Side-chain changes in a minibinder designed against bis(5'-nucleosyl)-tetraphosphatase

The target was bacterial bis(5'-nucleosyl)-tetraphosphatase (asymmetrical).

Target sequence: MIDSTNTKDEAFGIVPIWQHDGTYEFLLIQHHAGHWGFPKGHADPGEDALQTACREFVEETGIADYVVLDNVAFSEQYVFTRDGQRFDKTVVYYPALVRSSVVSCQADEIQNYAWLEFEAAIARLTFEGAKRVLTEVHQYLLDCQPS

Starting binder sequence: MTPREQVLELVRKYPEETRAIKREASAIGSPEGRFISLTEELEKFFRERGIPQEDLIELFREPFNKKIFEEIEKQ

Structure prediction before any mutation:
């Protein structure tokens, strides 16, 4: 349960999407501690949410040619403890369509990556919060398909 | 003694403390929150006992981080 007296912690990330051959693939990264999720991080001084998400995305994946779908955002929340203090963590994600699937990761930040179609991506994600985010992104993409 | 051997020895030396950290993290309502809390509090515990921050970053990289968690369970 999120407690309004806990310290707030916010991170911002990208759900990377590669559309090819009539399908969508999603980029998942394996964080150095072993869990699979999406690229994200904390704001540098003076950054807004989207600036942060984009900077972290480029830094972690090397992907620089993309278009953010910035009229929508998806989030997950959880509580964690650091230095004996409770934090209410929110991660806000923006979907982005990449023009190239080529990844150039810094090994210090991530262990591995994978481009996966929706069902496989859901199975690979470690935690339910990220699975919910991807489900919502996928539904958004399906709803936005021209007919 | 390597940093890996040092942290495993600290777990063996302080089984009540490291088990308490795990127990308190387990009270967090989400699995992600539990995982992050466990990692953060163990890093603090080791840092306070002389393990340099640069070593902690590498020690909590998979797969070795699982060895730390397993050692706590053994105690």
């Amino acid at each position: 349960m999120i407690d309004s007296t806990n310290t707030k912690d916010e991170a911002f990330g990208i759900v990377p999407i590669w559309q090819h051959d009539g399908t969508y693939e999603f980029l998942l990264i394996q964080h150095h501690a072993g869990h699979w999720g999406f690229p994200k991080g904390h704001a540098d001084p003076g950054e807004d949410a989207l600036q942060t998400a984009c900077r972290e995305f480029v830094e972690e994946t090397g992907i620089a040619d993309y278009v953010v779908l910035d009229n929508v955002a998806f989030s997950e929340q959880y509580v964690f403890t650091r230095d004996g203090q409770r934090f209410d963590k929110t991660v806000v994600y923006y979907p982005a369509l990449v023009r190239s699937s080529v990844v150039s990761c810094q090994a210090d930040e991530i262990q591995n990556y994978a481009w996966l179609e929706f069902e496989a991506a859901i199975a690979r994600l470690t935690f339910e919060g990220a699975k919910r985010v991807l489900t919502e992104v996928h539904q958004y993409l399906l709803d936005c398909q021209p007919s | 003694m390597t940093p890996r051997e040092q942290v495993l020895e600290l777990v063996r030396k302080y089984p009540e403390e490291t088990r308490a950290i795990k127990r308190e993290a387990s009270a967090i309502g989400s699995p992600e929150g539990r995982f992050i809390s466990l990692t953060e509090e163990l890093e603090k515990f080791f840092r306070e006992r002389g393990i340099p921050q640069e070593d902690l970053i590498e020690l909590f990289r998979e797969p070795f981080n699982k060895k730390i968690f397993e050692e706590i369970e053994k105690q």

All structures were modeled, so every effect on binding is a prediction, not a measurement.

Round 1 tested Phe35Asp/Glu40Lys/Phe60His. In binder helix 3, Phe35 had rested against target Ala33, His35 and Phe127, and Glu40 against target Arg82; Phe60, in helix 4, had grazed target His32 and Ala33. The variant was strongly disfavored by the calculation and could not be placed reliably. Losing an aromatic contact and putting lysine beside arginine were both plausible, inseparable causes.

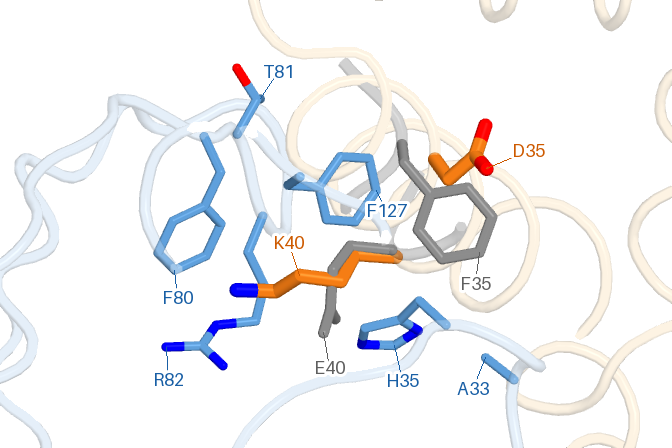
Phe35Asp and Glu40Lys overlaid on the parent pose near target Ala33, His35, Arg82 and Phe127, with old side chains gray, new ones orange and target residues blue. The close-ups each come from a single predicted structure, whose polar contacts are dashed; the description keeps to bonds found in a majority of the models.

Round 2 made Pro31Glu in helix 3, where proline had touched target Phe127. The change was predicted to be beneficial and was carried forward. Glutamate kept that contact, while binder Ile28 reached target Phe80 and binder Arg61 lost a hydrogen bond to the target Ala107 backbone. The benefit may have come from a small adjustment of the helix.

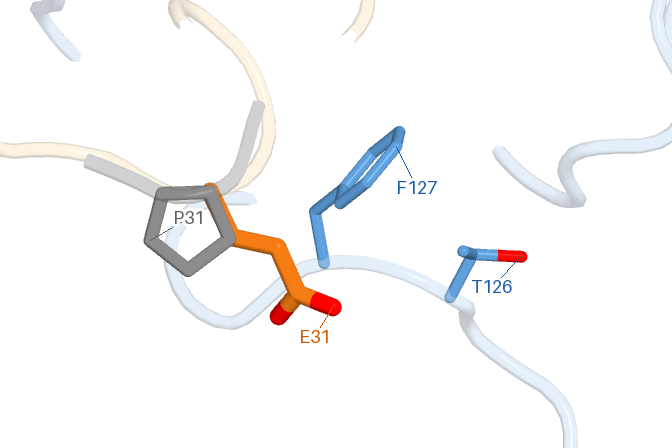
Pro31Glu beside target Thr126 and Phe127.

Round 3 introduced Ile28Thr in helix 2, where isoleucine had lain against target Val79 and Phe80. It underperformed the parent in silico by a wide margin. Threonine retained only Val79, suggesting that the smaller side chain covered too little of this hydrophobic strand in this parent.

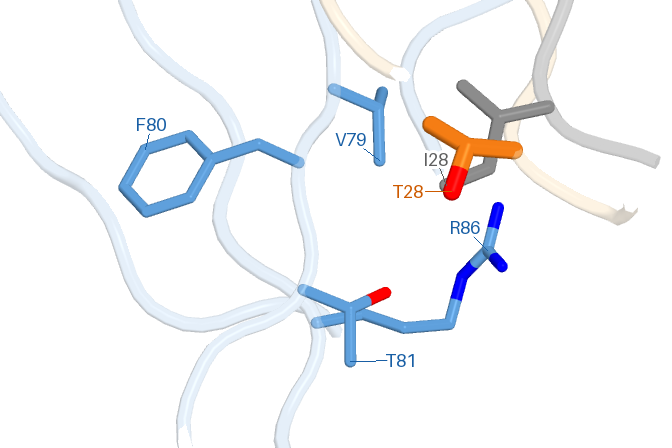
Ile28Thr with target Val79, Phe80, Thr81 and Arg86.

Round 4 combined Ile28Tyr/Ser30Phe/Phe60Val. Ile28 had contacted target Val79 and Phe80, the loop residue Ser30 had brushed target Tyr78 and Val79, and Phe60 had skirted target His32 and Ala33. The set was predicted to be highly deleterious, and no dependable binding mode emerged. Two new rings may have crowded the target strand, although neither was tested alone.

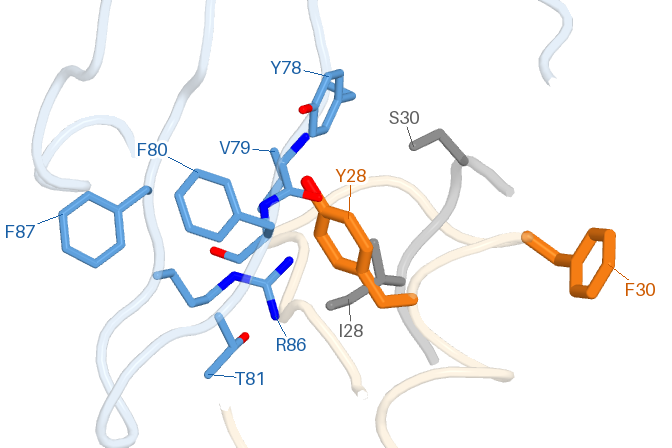
Ile28Tyr and Ser30Phe overlaid on the parent pose near target Tyr78, Val79 and Phe80.

In round 5, Asn65Met replaced a helix 5 residue that had hydrogen-bonded to the backbone of target Ala33. The calculation strongly disfavored it. Methionine made no lasting target contact, and binder Arg61 and Glu62 lost their hold on target His32. The asparagine amide had probably anchored this target loop through a bond that methionine could not supply.

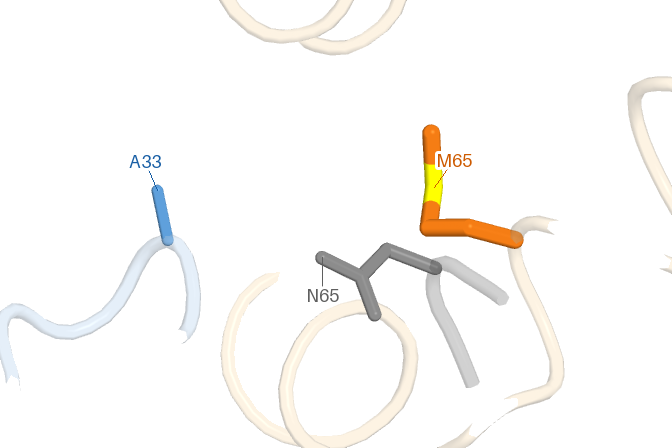
Asn65Met beside target Ala33.

Round 6 examined Glu41Leu in helix 3, where glutamate had hydrogen-bonded to the backbone of target Asp83 and Gly84. A large deleterious effect was predicted, and the binder's placement became uncertain. Leucine cannot accept hydrogen bonds, so it likely left this target loop without a polar partner.

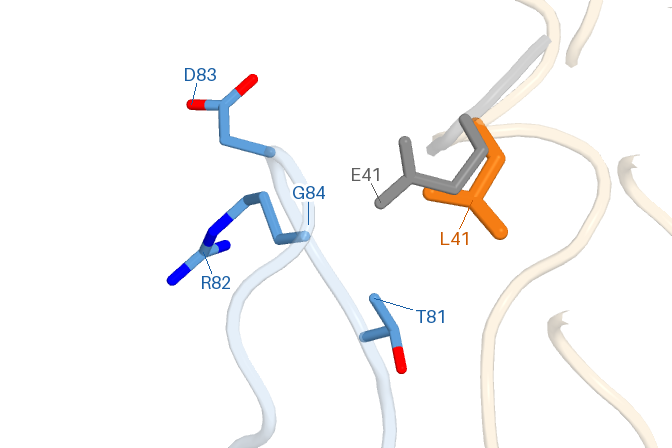
Glu41Leu overlaid on the parent pose near target Thr81, Arg82, Asp83 and Gly84.

Round 7 brought together Glu24Arg/Ile36Glu/Lys44Ala. Glu24, in helix 2, had lacked a stable target contact; in helix 3, Ile36 had touched target Phe80 and Lys44 target Asp83. The variant outperformed the parent in silico and replaced it. Arg24 reached target Gly84, and Ala44 only grazed Asp83. Glu36 lay against target Tyr78 and Phe80, hydrogen-bonded to Tyr78 and formed a salt bridge with target Lys89, while binder Ile28 lost Phe80. Glutamate seemed well suited to this partly aromatic, partly charged site, but its contribution was not isolated.

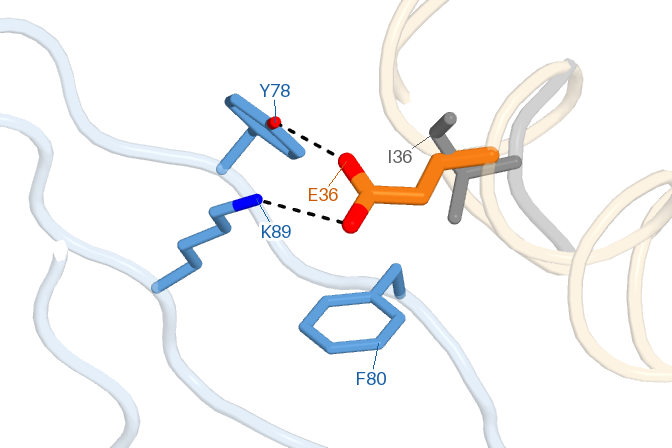
Ile36Glu with target Tyr78, Phe80 and Lys89.

Round 8 tested the reversion Glu31Pro, at the residue touching target Phe127. It was heavily disfavored by the calculation. Proline still touched Phe127, so the contacts did not explain the result, though its rigid backbone may have been responsible.

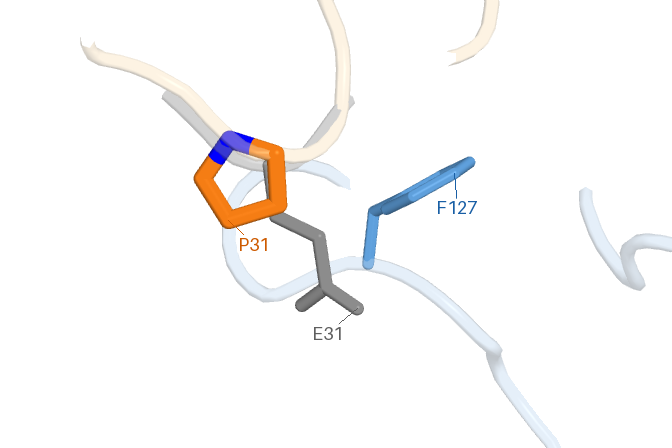
Glu31Pro beside target Phe127.

Round 9 applied Glu36Ile/Ala44Lys/Lys67Glu. Glu36 had engaged target Tyr78, Phe80 and Lys89, Ala44 had been marginally near target Asp83, and Lys67 in helix 5 had had no regular partner on the target. In silico, the variant greatly underperformed. Ile36 kept both aromatic contacts but neither polar interaction, and Lys44 formed a salt bridge with Asp83. This suggested that the polar interactions at 36 were worth more than the new bridge, although Lys67Glu could also have contributed.

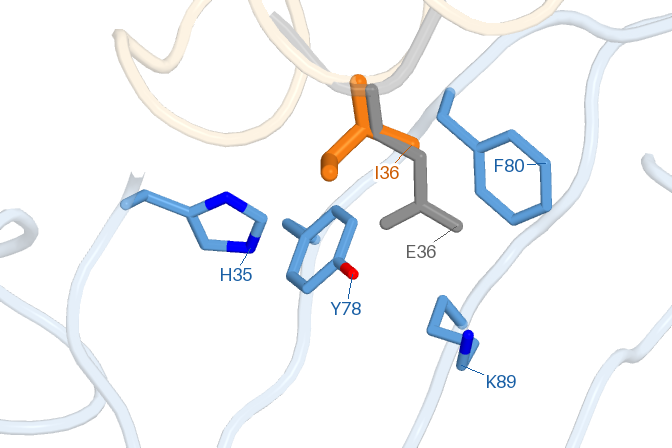
Glu36Ile with target His35, Tyr78, Phe80 and Lys89.

Round 10 made Glu32Phe in helix 3. Glutamate had sat against target Tyr78 and Phe127, close to the like charge of target Glu76. The change was predicted to be severely deleterious, and the complex could not be modeled with confidence. Any relief of charge repulsion was perhaps outweighed by the bulk of the ring.

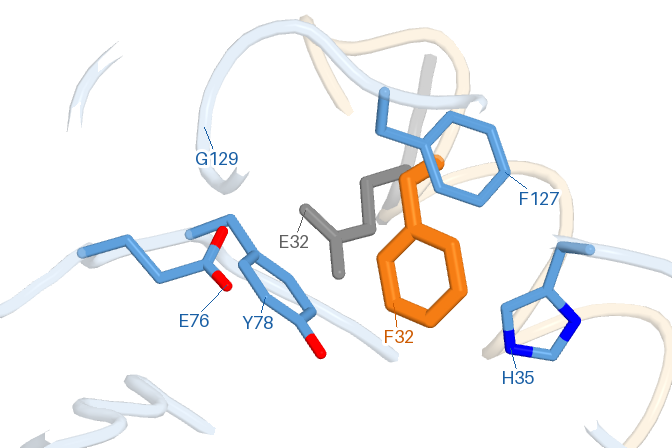
Glu32Phe overlaid on the parent pose near target His35, Glu76, Tyr78 and Phe127.

In round 11, Ile28Gln altered a residue that now touched only target Val79. The calculation disfavored it. Glutamine made merely glancing contacts with target Val79, Phe80, Thr81 and Arg86, so a long, flexible polar side chain apparently settled poorly on this strand.

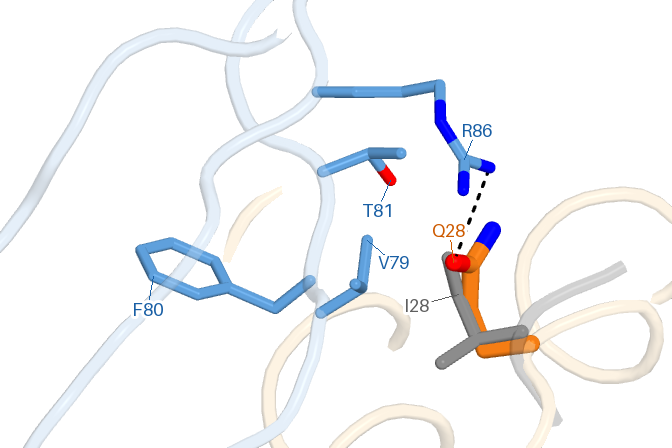
Ile28Gln with target Val79, Phe80, Thr81 and Arg86.

Round 12 combined Ser37Glu/Glu43Gln/Glu62Arg. In helix 3, Ser37 had hydrogen-bonded to both the backbone and side chain of target Thr81, and Glu43 to target His32; the loop residue Glu62 had lightly touched target Ala33 and Gln111. The variant fell far short of the parent in silico and had no reliable placement. Glutamate may have been too long for the close fit at Thr81, but the other changes could equally have been responsible.

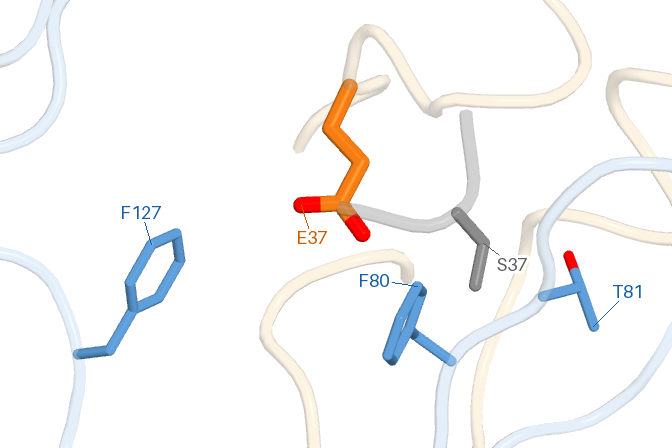
Ser37Glu overlaid on the parent pose near target Phe80, Thr81 and Phe127.

Round 13 returned to Ile28Thr, in a parent where isoleucine contacted target Val79 alone. The change was favored by the calculation and was carried forward. Threonine touched both Val79 and Phe80, and binder Arg61 regained target His32. The parent differed from that of round 3 only by Glu24Arg/Ile36Glu/Lys44Ala, which may have reseated helix 2 to suit a smaller branched residue. In both rounds, the preferred residue was the one that lay against Val79 and Phe80 together.

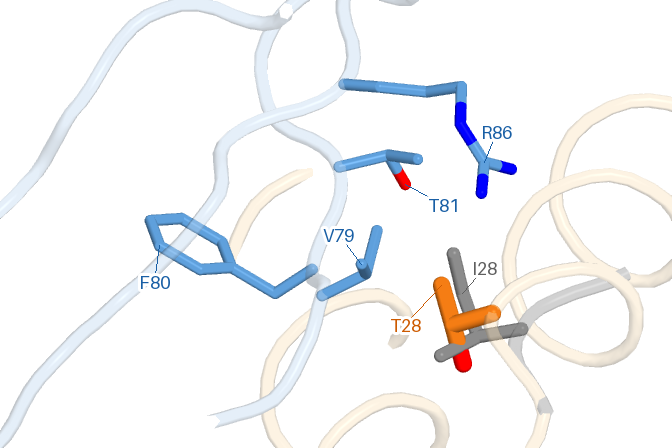
Ile28Thr with target Val79, Phe80, Thr81 and Arg86.

Round 14 tested Asp55Ser in helix 4, where aspartate had made no persistent target contact. It was predicted to be neutral, and the parent was retained. Serine likewise stayed clear of the target, which probably explained the tolerance.

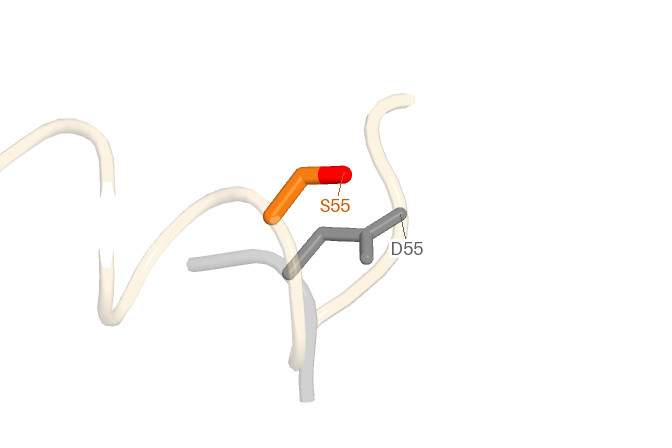
Asp55Ser, with no target residue near enough to be drawn.

Round 15 introduced Glu31Lys at the contact with target Phe127. The calculation showed no clear preference, so Glu31 stayed. Lysine touched Phe127 as well, implying that the gain in round 2 came from removing proline rather than adding negative charge.

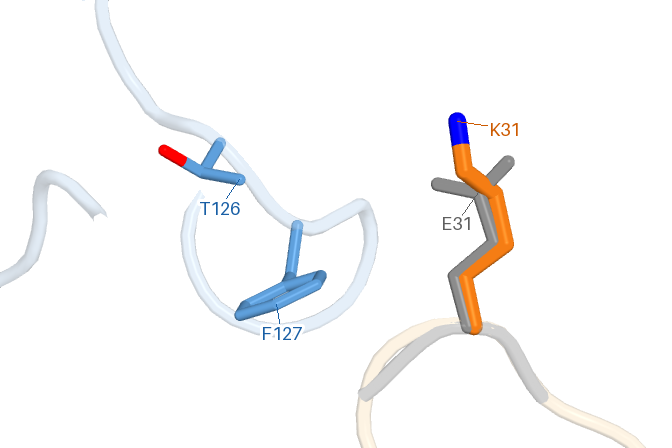
Glu31Lys beside target Thr126 and Phe127.

Round 16 applied Ala25Ser/Glu40Lys/Asn65Ala. Ala25 in helix 2 had brushed target Thr81, Glu40 had lain against target Phe80 and Arg82, and Asn65 had bonded to the target Ala33 backbone. The set was predicted to be strongly deleterious and gave no trustworthy model of the complex. Removing the Asn65 amide, as in round 5, and placing lysine near Arg82, as in round 1, were both possible causes.

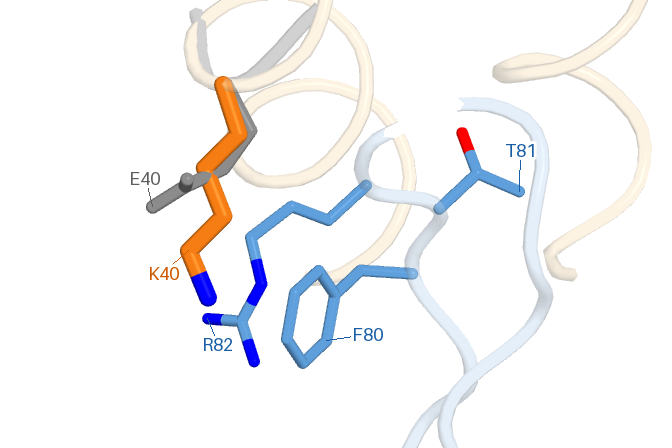
Glu40Lys overlaid on the parent pose near target Phe80, Thr81 and Arg82.

The best design was that of round 13, carrying Glu24Arg/Ile28Thr/Pro31Glu/Ile36Glu/Lys44Ala. It far outperformed the starting binder in silico, with a confidently modeled interface.

Final binder sequence: MTPREQVLELVRKYPEETRAIKRRASATGSEEGRFESLTEELEAFFRERGIPQEDLIELFREPFNKKIFEEIEKQ

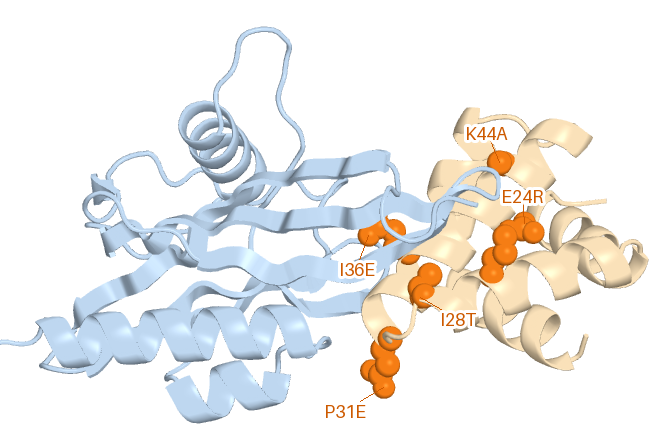
The final complex, with the target pale blue, the binder pale orange and side chains that differ from the start as orange spheres.

Overall, the predictions favored a binder whose helix 3 met the target segment from Tyr78 to Gly84 and the loop at Phe127, with a second hold around target His32 and Ala33. Single changes supported keeping hydrogen-bonding side chains on binder Glu41 and Asn65, glutamate over phenylalanine at 32, and a flexible residue of either charge over proline at 31. Position 28 was best served by a branched side chain spanning target Val79 and Phe80, which meant threonine in the final background. Evidence from combined changes pointed, less firmly, to aromatic Phe35 against target His35 and Phe127, Glu36 between target Tyr78 and Lys89, small polar Ser37 at target Thr81, and Glu40 beside target Arg82. The predictions argued against hydrophobic replacements for the backbone-binding residues, glutamine at 28 and, tentatively, bulky rings at 28 and 30 or lysine at 40.